Variants of a minibinder against a mannose-6-phosphate isomerase domain protein

Our target was a mannose-6-phosphate isomerase type II C-terminal domain-containing protein.

Target sequence: MKIVKKPWGQETWFAFTKYYVGKILFIKKGHRLSRQFHRVKHETIYTLKGKYIMELRNSKKIMKEGSVIVIPPKKIHRMYAKYGDITLVEASTPQVEDVVRLEDDYGRNK

Starting binder: DDDDEADVDEFMASMGLGTALALANDQVRVFKLLMKILAKAAKKLSKGEYEKLKKDMKKAYKKDPEAAQFQLALSIIAVASR

Every structure here, and every verdict on whether binding rose, fell or held steady, came from computation rather than measurement.

We began with Q27R, in the binder's third helix, where the glutamine only grazed the target's M1 and F14. The mutant was predicted to bind more weakly than the start, which remained the incumbent, our best design so far. No reliable pose emerged, so the contacts offered no explanation.

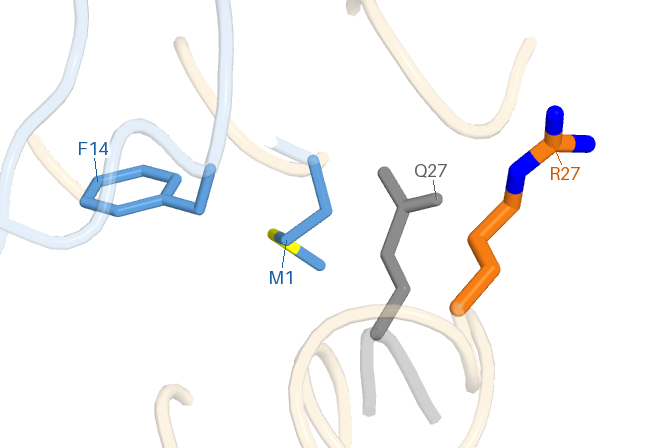
Q27R is shown near target M1 and F14, with the old side chain gray, the new one orange and the target's residues blue. Dashes in these pictures mark polar contacts in a single prediction; some don't hold up in repeat predictions, and the text doesn't count them.

In helix 5, L74F replaced a leucine that lightly touched target A91. This scored far below the incumbent and could not be placed with confidence. Perhaps there was too little room for a rigid aromatic ring.

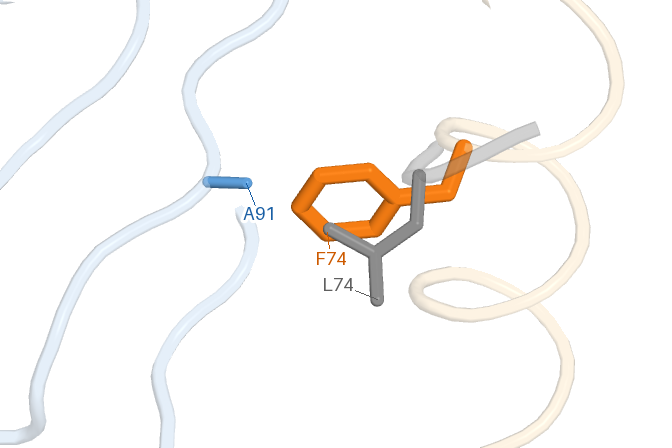
L74F is laid onto the earlier design's pose, beside target A91.

A67Q+A73K lengthened two alanines of that helix: A67 brushed target Y20, and A73 rested on target F14. The pair was predicted to be strongly deleterious, and its pose was uncertain. Burying a charged lysine could have been costly, although the two changes were not separated.

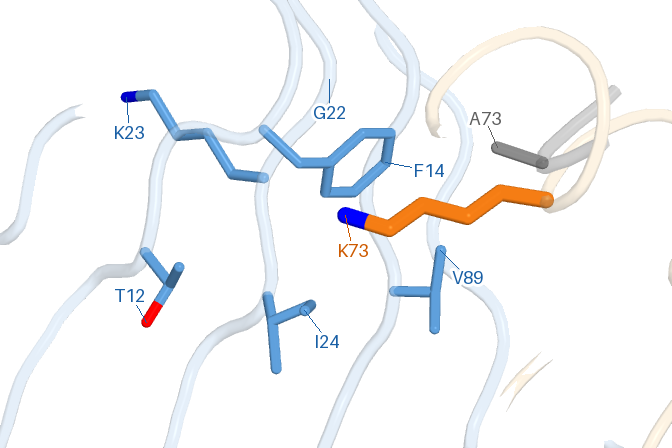
A73K is laid onto the earlier pose, among target residues including F14, I24 and V89.

A67V+I76V changed the same alanine near target Y20, along with an isoleucine that lay against target Y46. This mutant was expected to be a weaker binder, and it gave no dependable pose. V76 might have reached Y46 less well, and V67 may have suited the helix less than alanine did, so either change could have contributed.

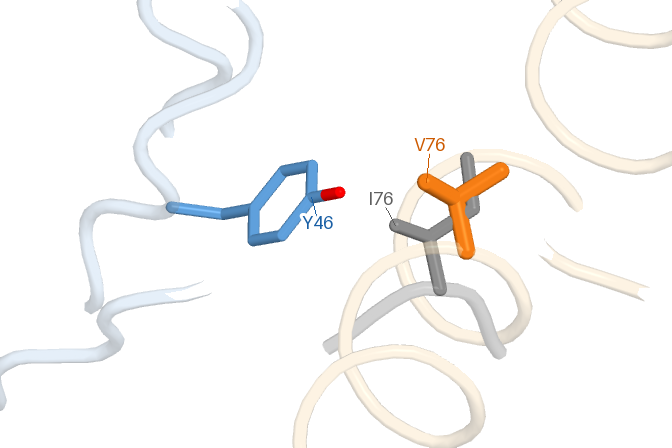
I76V is shown beside target Y46.

Next came D26T+E66R. D26, in helix 3, skimmed target M1, while E66, in helix 5, sat against target A15 and hydrogen-bonded to the backbone of target F16. The mutant scored far below the incumbent, with no trustworthy pose. Arginine cannot accept a hydrogen bond as glutamate does, a plausible cause, though the threonine could not be cleared.

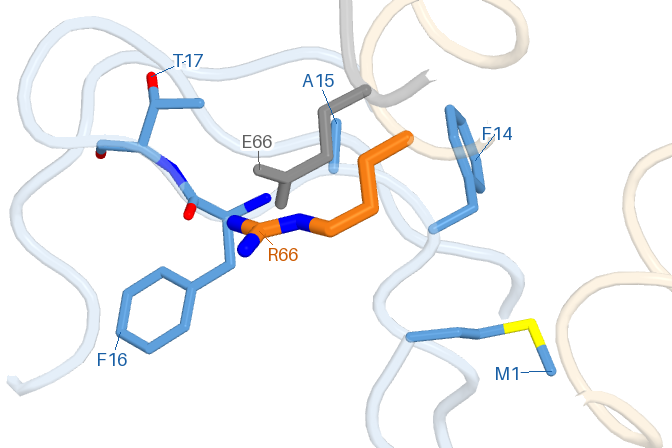
E66R is laid onto the earlier pose, near target F14, A15, F16 and T17.

I37A shortened a helix 3 residue that pressed against target L48. The mutant was predicted to bind far more tightly, and it became the incumbent. Alanine still reached L48, which suggested that a methyl group was enough here and that the branched isoleucine had crowded the interface.

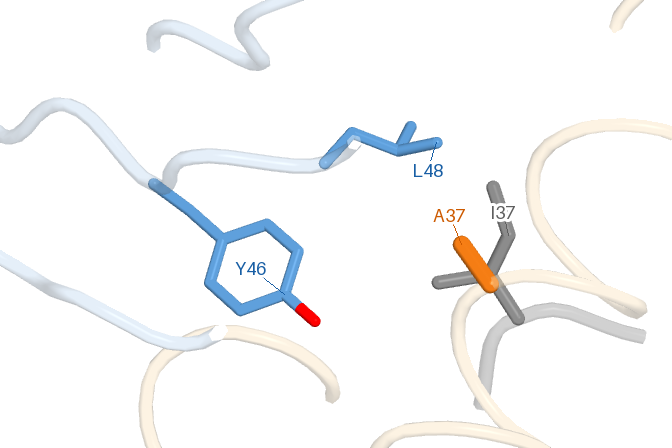
I37A is shown with target Y46 and L48.

On that background, L23A+V28G trimmed residues in helices 2 and 3, neither in lasting contact with the target. The pair was predicted to be neutral and was not kept. The new residues made no steady contact either. Binder L21 and N25 gained contacts with target Q10, and the backbone of binder A24 bonded to target T12, apparently without net benefit.

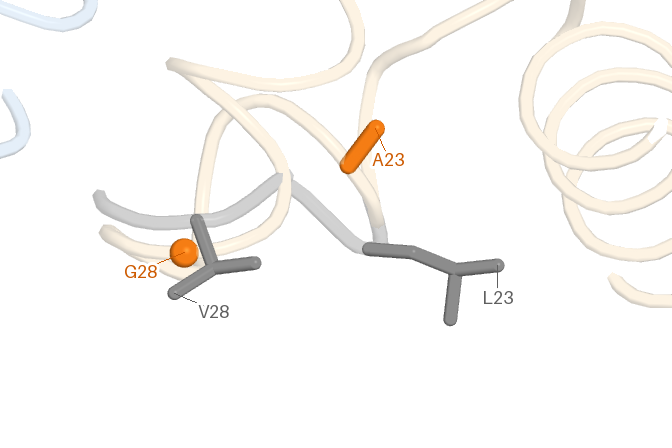
L23A+V28G is shown with the old binder laid onto the new pose and no target residue close enough to draw.

V30I+Q69V approached target F14 from two helices. V30 lay against target M1 and F14, while Q69 touched F14 and hydrogen-bonded to its backbone. The mutant scored above the incumbent, and both changes were carried forward. I30 kept both partners, and V69 kept the packing without the hydrogen bond, as binder Q27 now bonded to that backbone. Binder L34 moved from target F14 to L48, while binder A37 and A73 eased off L48 and F14, respectively. More hydrophobic neighbors may have suited the phenyl ring, but neither change could take sole credit.

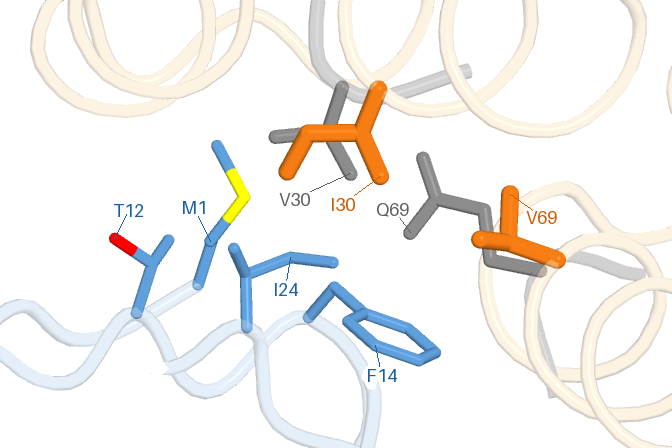
V30I+Q69V is shown with target M1, T12, F14 and I24.

K40N+A67W altered a helix 3 lysine that formed a salt bridge with target E65, and the alanine at the edge of target Y20. Predicted binding was about the same, so the incumbent stayed. The bridge disappeared, and the tryptophan settled against Y20. Binder L17, G18 and L21 gained contacts, while I30 lost target M1 and L34 lost target L48. The gains and losses may have canceled.

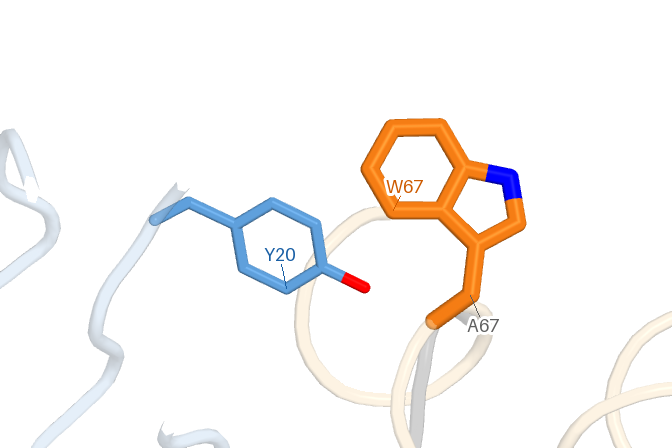
A67W is shown beside target Y20.

V8A+E66A paired a helix 1 valine, which had no steady partner, with the glutamate that touched target A15 and bonded to the F16 backbone. The result was expected to be a weaker binder. A66 still met A15, but the hydrogen bond was gone, the pose shifted, and binder L34 reached target V89. The missing bond seemed the likeliest cause, although V8A might have affected the binder's own fold.

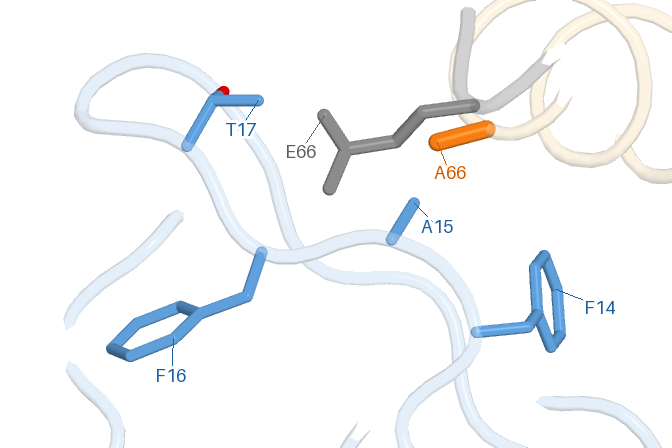
E66A is shown with target F14, A15, F16 and T17.

In A22H+I77R, the helix 2 alanine had no stable contact at this stage, and the helix 5 isoleucine leaned on target T44. Together the changes were predicted to be highly deleterious, and the complex could not be modelled reliably. A long, charged arginine probably fitted poorly in the isoleucine's place, though the histidine may have shared the blame.

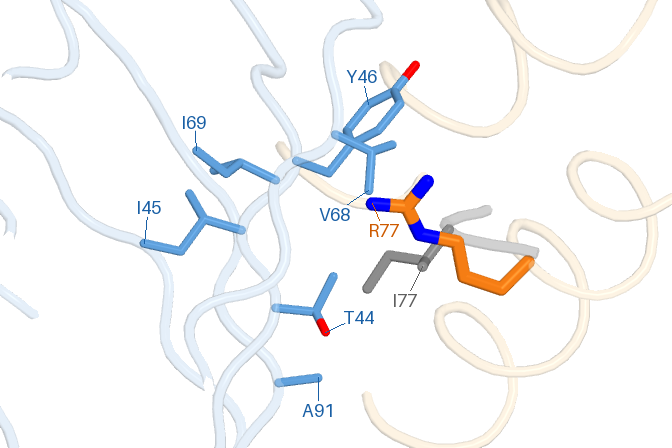
I77R is laid onto the earlier pose, near target residues including T44, Y46 and V68.

L74F was then tried on the current incumbent, where the leucine still just reached target A91. It was predicted to bind far more weakly, again without a convincing pose. The same result on two backgrounds supported the idea that a light contact need not mean spare room.

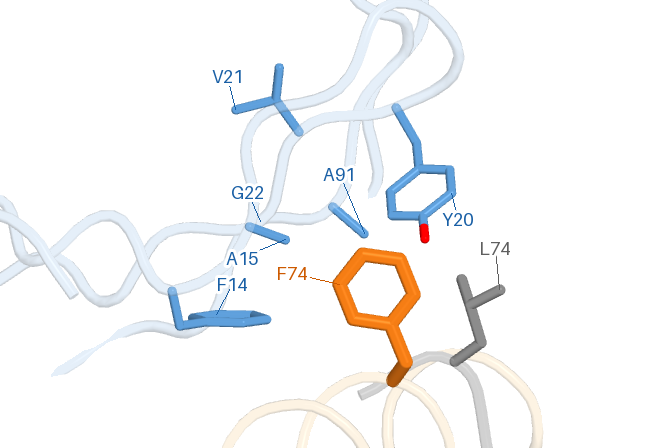
L74F is shown with target residues including Y20, V21, G22 and A91.

L23A+Q27F changed a leucine with no steady partner and the glutamine now bonded to the backbone of target F14. This scored far below the incumbent. A23 stayed out of contact, and F27 lay on target M1 but could not supply the hydrogen bond. Because L23A had appeared in a neutral pair, suspicion fell mainly on the phenylalanine, which, like arginine before it, may have been too bulky.

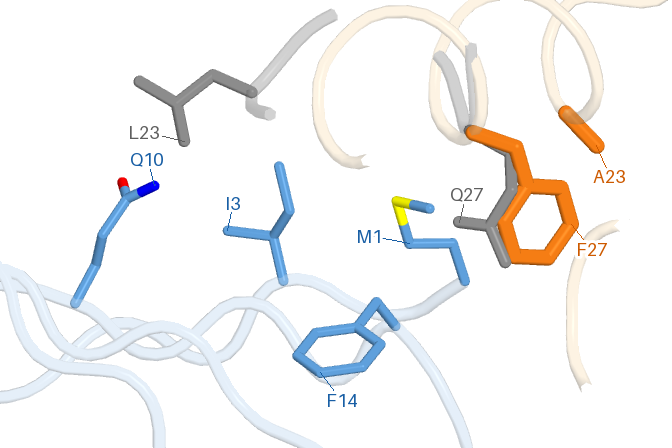
L23A+Q27F is shown with target M1, I3, Q10 and F14.

R29K exchanged one positive residue for another at a helix 3 position lacking any persistent target contact. The change was predicted to be neutral and was left behind. Lysine found no partner either, as one might expect of a site outside the interface.

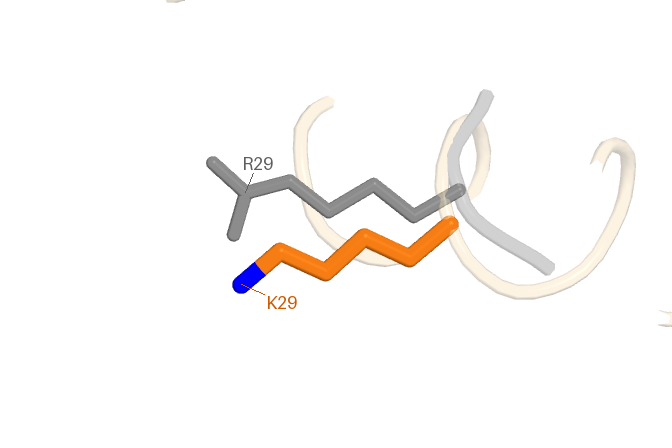
R29K is shown with no target residue near enough to draw.

F70Q put a polar amide in place of a helix 5 ring that lay across target A15, Y20, V21, G22 and A91. The mutant was predicted to bind much more weakly, and the incumbent stood. Glutamine touched target F14 and A15 and hydrogen-bonded to the F14 backbone, but the binder shifted. Its Q27 lost the bond to that backbone, and its I30 left target M1 and F14 for T12, while binder D26 and R29 found target T12 and F26, respectively. These new contacts apparently could not replace the broad nonpolar fit of the ring.

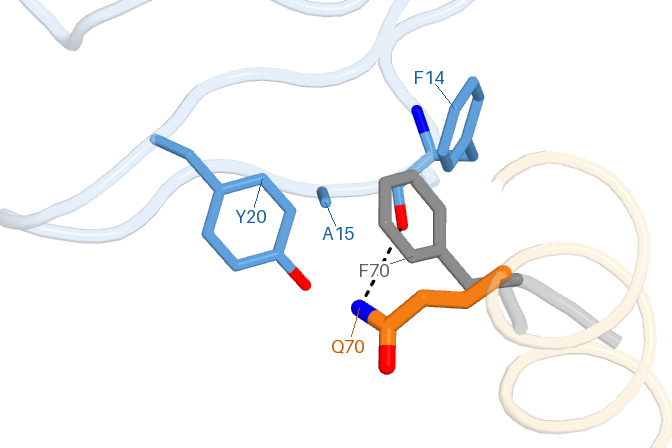
F70Q is shown with the old binder laid onto the new pose, near target F14, A15 and Y20.

A37W returned to the alanine that now only brushed target Y46 and L48. A far weaker binder was predicted, with no reliable placement. Alanine had thus outdone both isoleucine and tryptophan, which pointed to a tight space between helix 3 and the target.

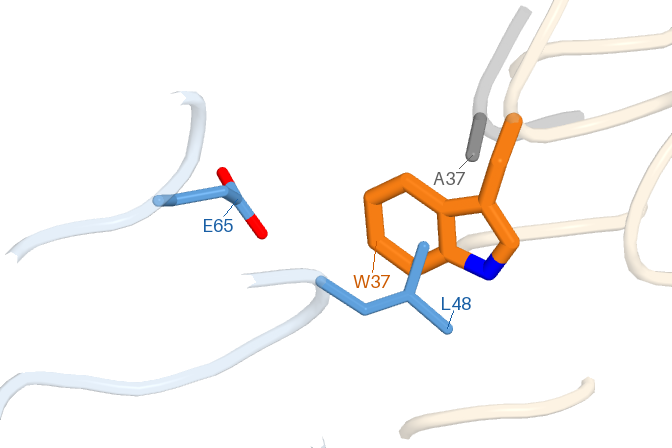
A37W is shown with target L48 and E65.

V69L added a carbon to the helix 5 side chain that rested on target F14. The change was predicted to be beneficial, and this mutant became the incumbent. Leucine stayed against F14, binder L34 gained target V89, and binder Q27 gave up its bond to the F14 backbone, which therefore seemed dispensable. Leucine may have fitted the ring better, and it also favors a helix more than valine does.

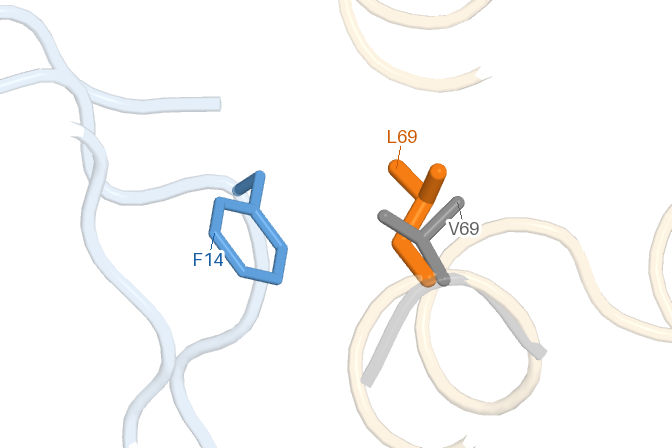
V69L is shown beside target F14.

E66D kept the negative charge but removed one carbon from the residue that touched target A15 and bonded to the backbone of target F16. It scored below the incumbent and was dropped. Aspartate only skimmed target F14 and A15, and the hydrogen bond was lost. Charge alone thus seemed insufficient, since the carboxylate probably needed glutamate's length to reach the backbone.

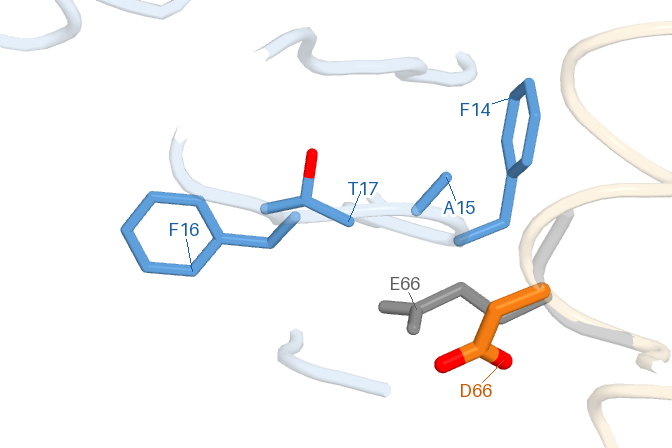
E66D is shown with target F14, A15, F16 and T17.

D26P+A41E changed two helix 3 residues, an aspartate now lying against target M1 and an alanine that grazed target Y46. The mutant was expected to be a stronger binder, and both changes were kept. P26 made only slight contact with M1, whereas E41 lay along Y46 and hydrogen-bonded to it. Binder A37 settled onto target Y46 and L48, binder L34 moved from L48 back to target F14, and binder I30 lost target I24. Pairing a carboxylate with the tyrosine hydroxyl was a plausible source of the gain, but proline might also have steadied the start of the helix, and neither change was tested alone.

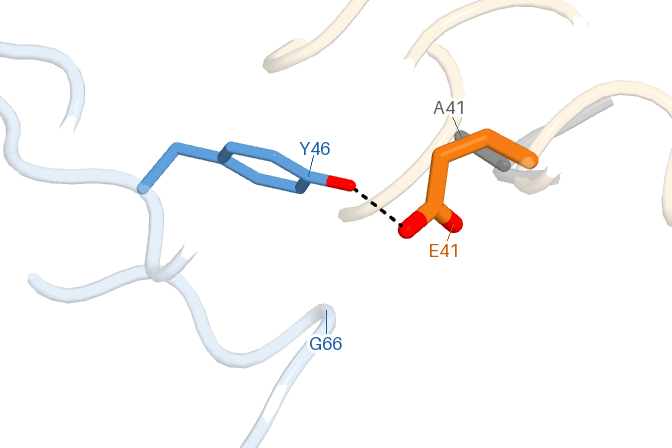
A41E is shown with target Y46 and G66.

That mutant was the best design overall. It differed from the start by D26P+V30I+I37A+A41E+Q69L, it was predicted to bind far more tightly than the start, and its interface was modelled with confidence.

Final binder: DDDDEADVDEFMASMGLGTALALANPQVRIFKLLMKALAKEAKKLSKGEYEKLKKDMKKAYKKDPEAALFQLALSIIAVASR

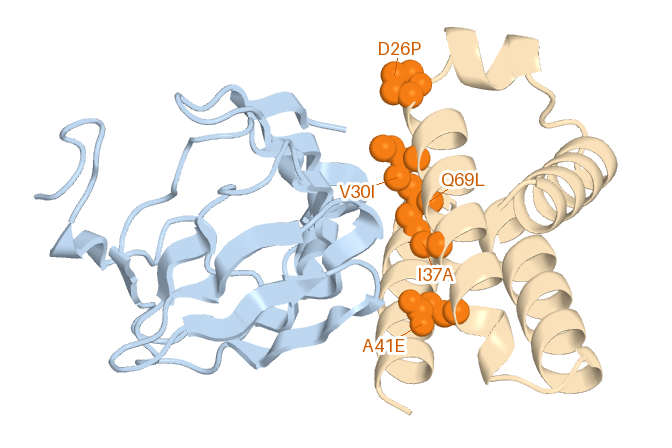
The whole final complex is shown with the target pale blue, the binder pale orange and the side chains that differ from the start as orange spheres.

So what did this target want from a binder? The predictions favored two helices laying closely fitted, mostly nonpolar side chains on its strands. On helix 5, they favored the aromatic F70 over the patch around target Y20 and A91, and a full-length glutamate at 66 to reach the backbone of target F16. Around target F14, they favored aliphatic binder residues, namely I30, L34, L69 and the small A73. Near target T44, Y46 and L48, the best design used nonpolar L33, I76, I77 and A80, with a strong preference for a small alanine at 37. Binder E41 added a hydrogen bond to target Y46, and binder K40 a salt bridge to target E65, although one neutral mutant did without that bridge.

The predictions argued against extra bulk at binder positions 27, 37 and 74, a polar replacement for the ring at 70, and a shorter side chain at 66. With less certainty, because those changes came in pairs, they also argued against long, positively charged residues at 66, 73 and 77.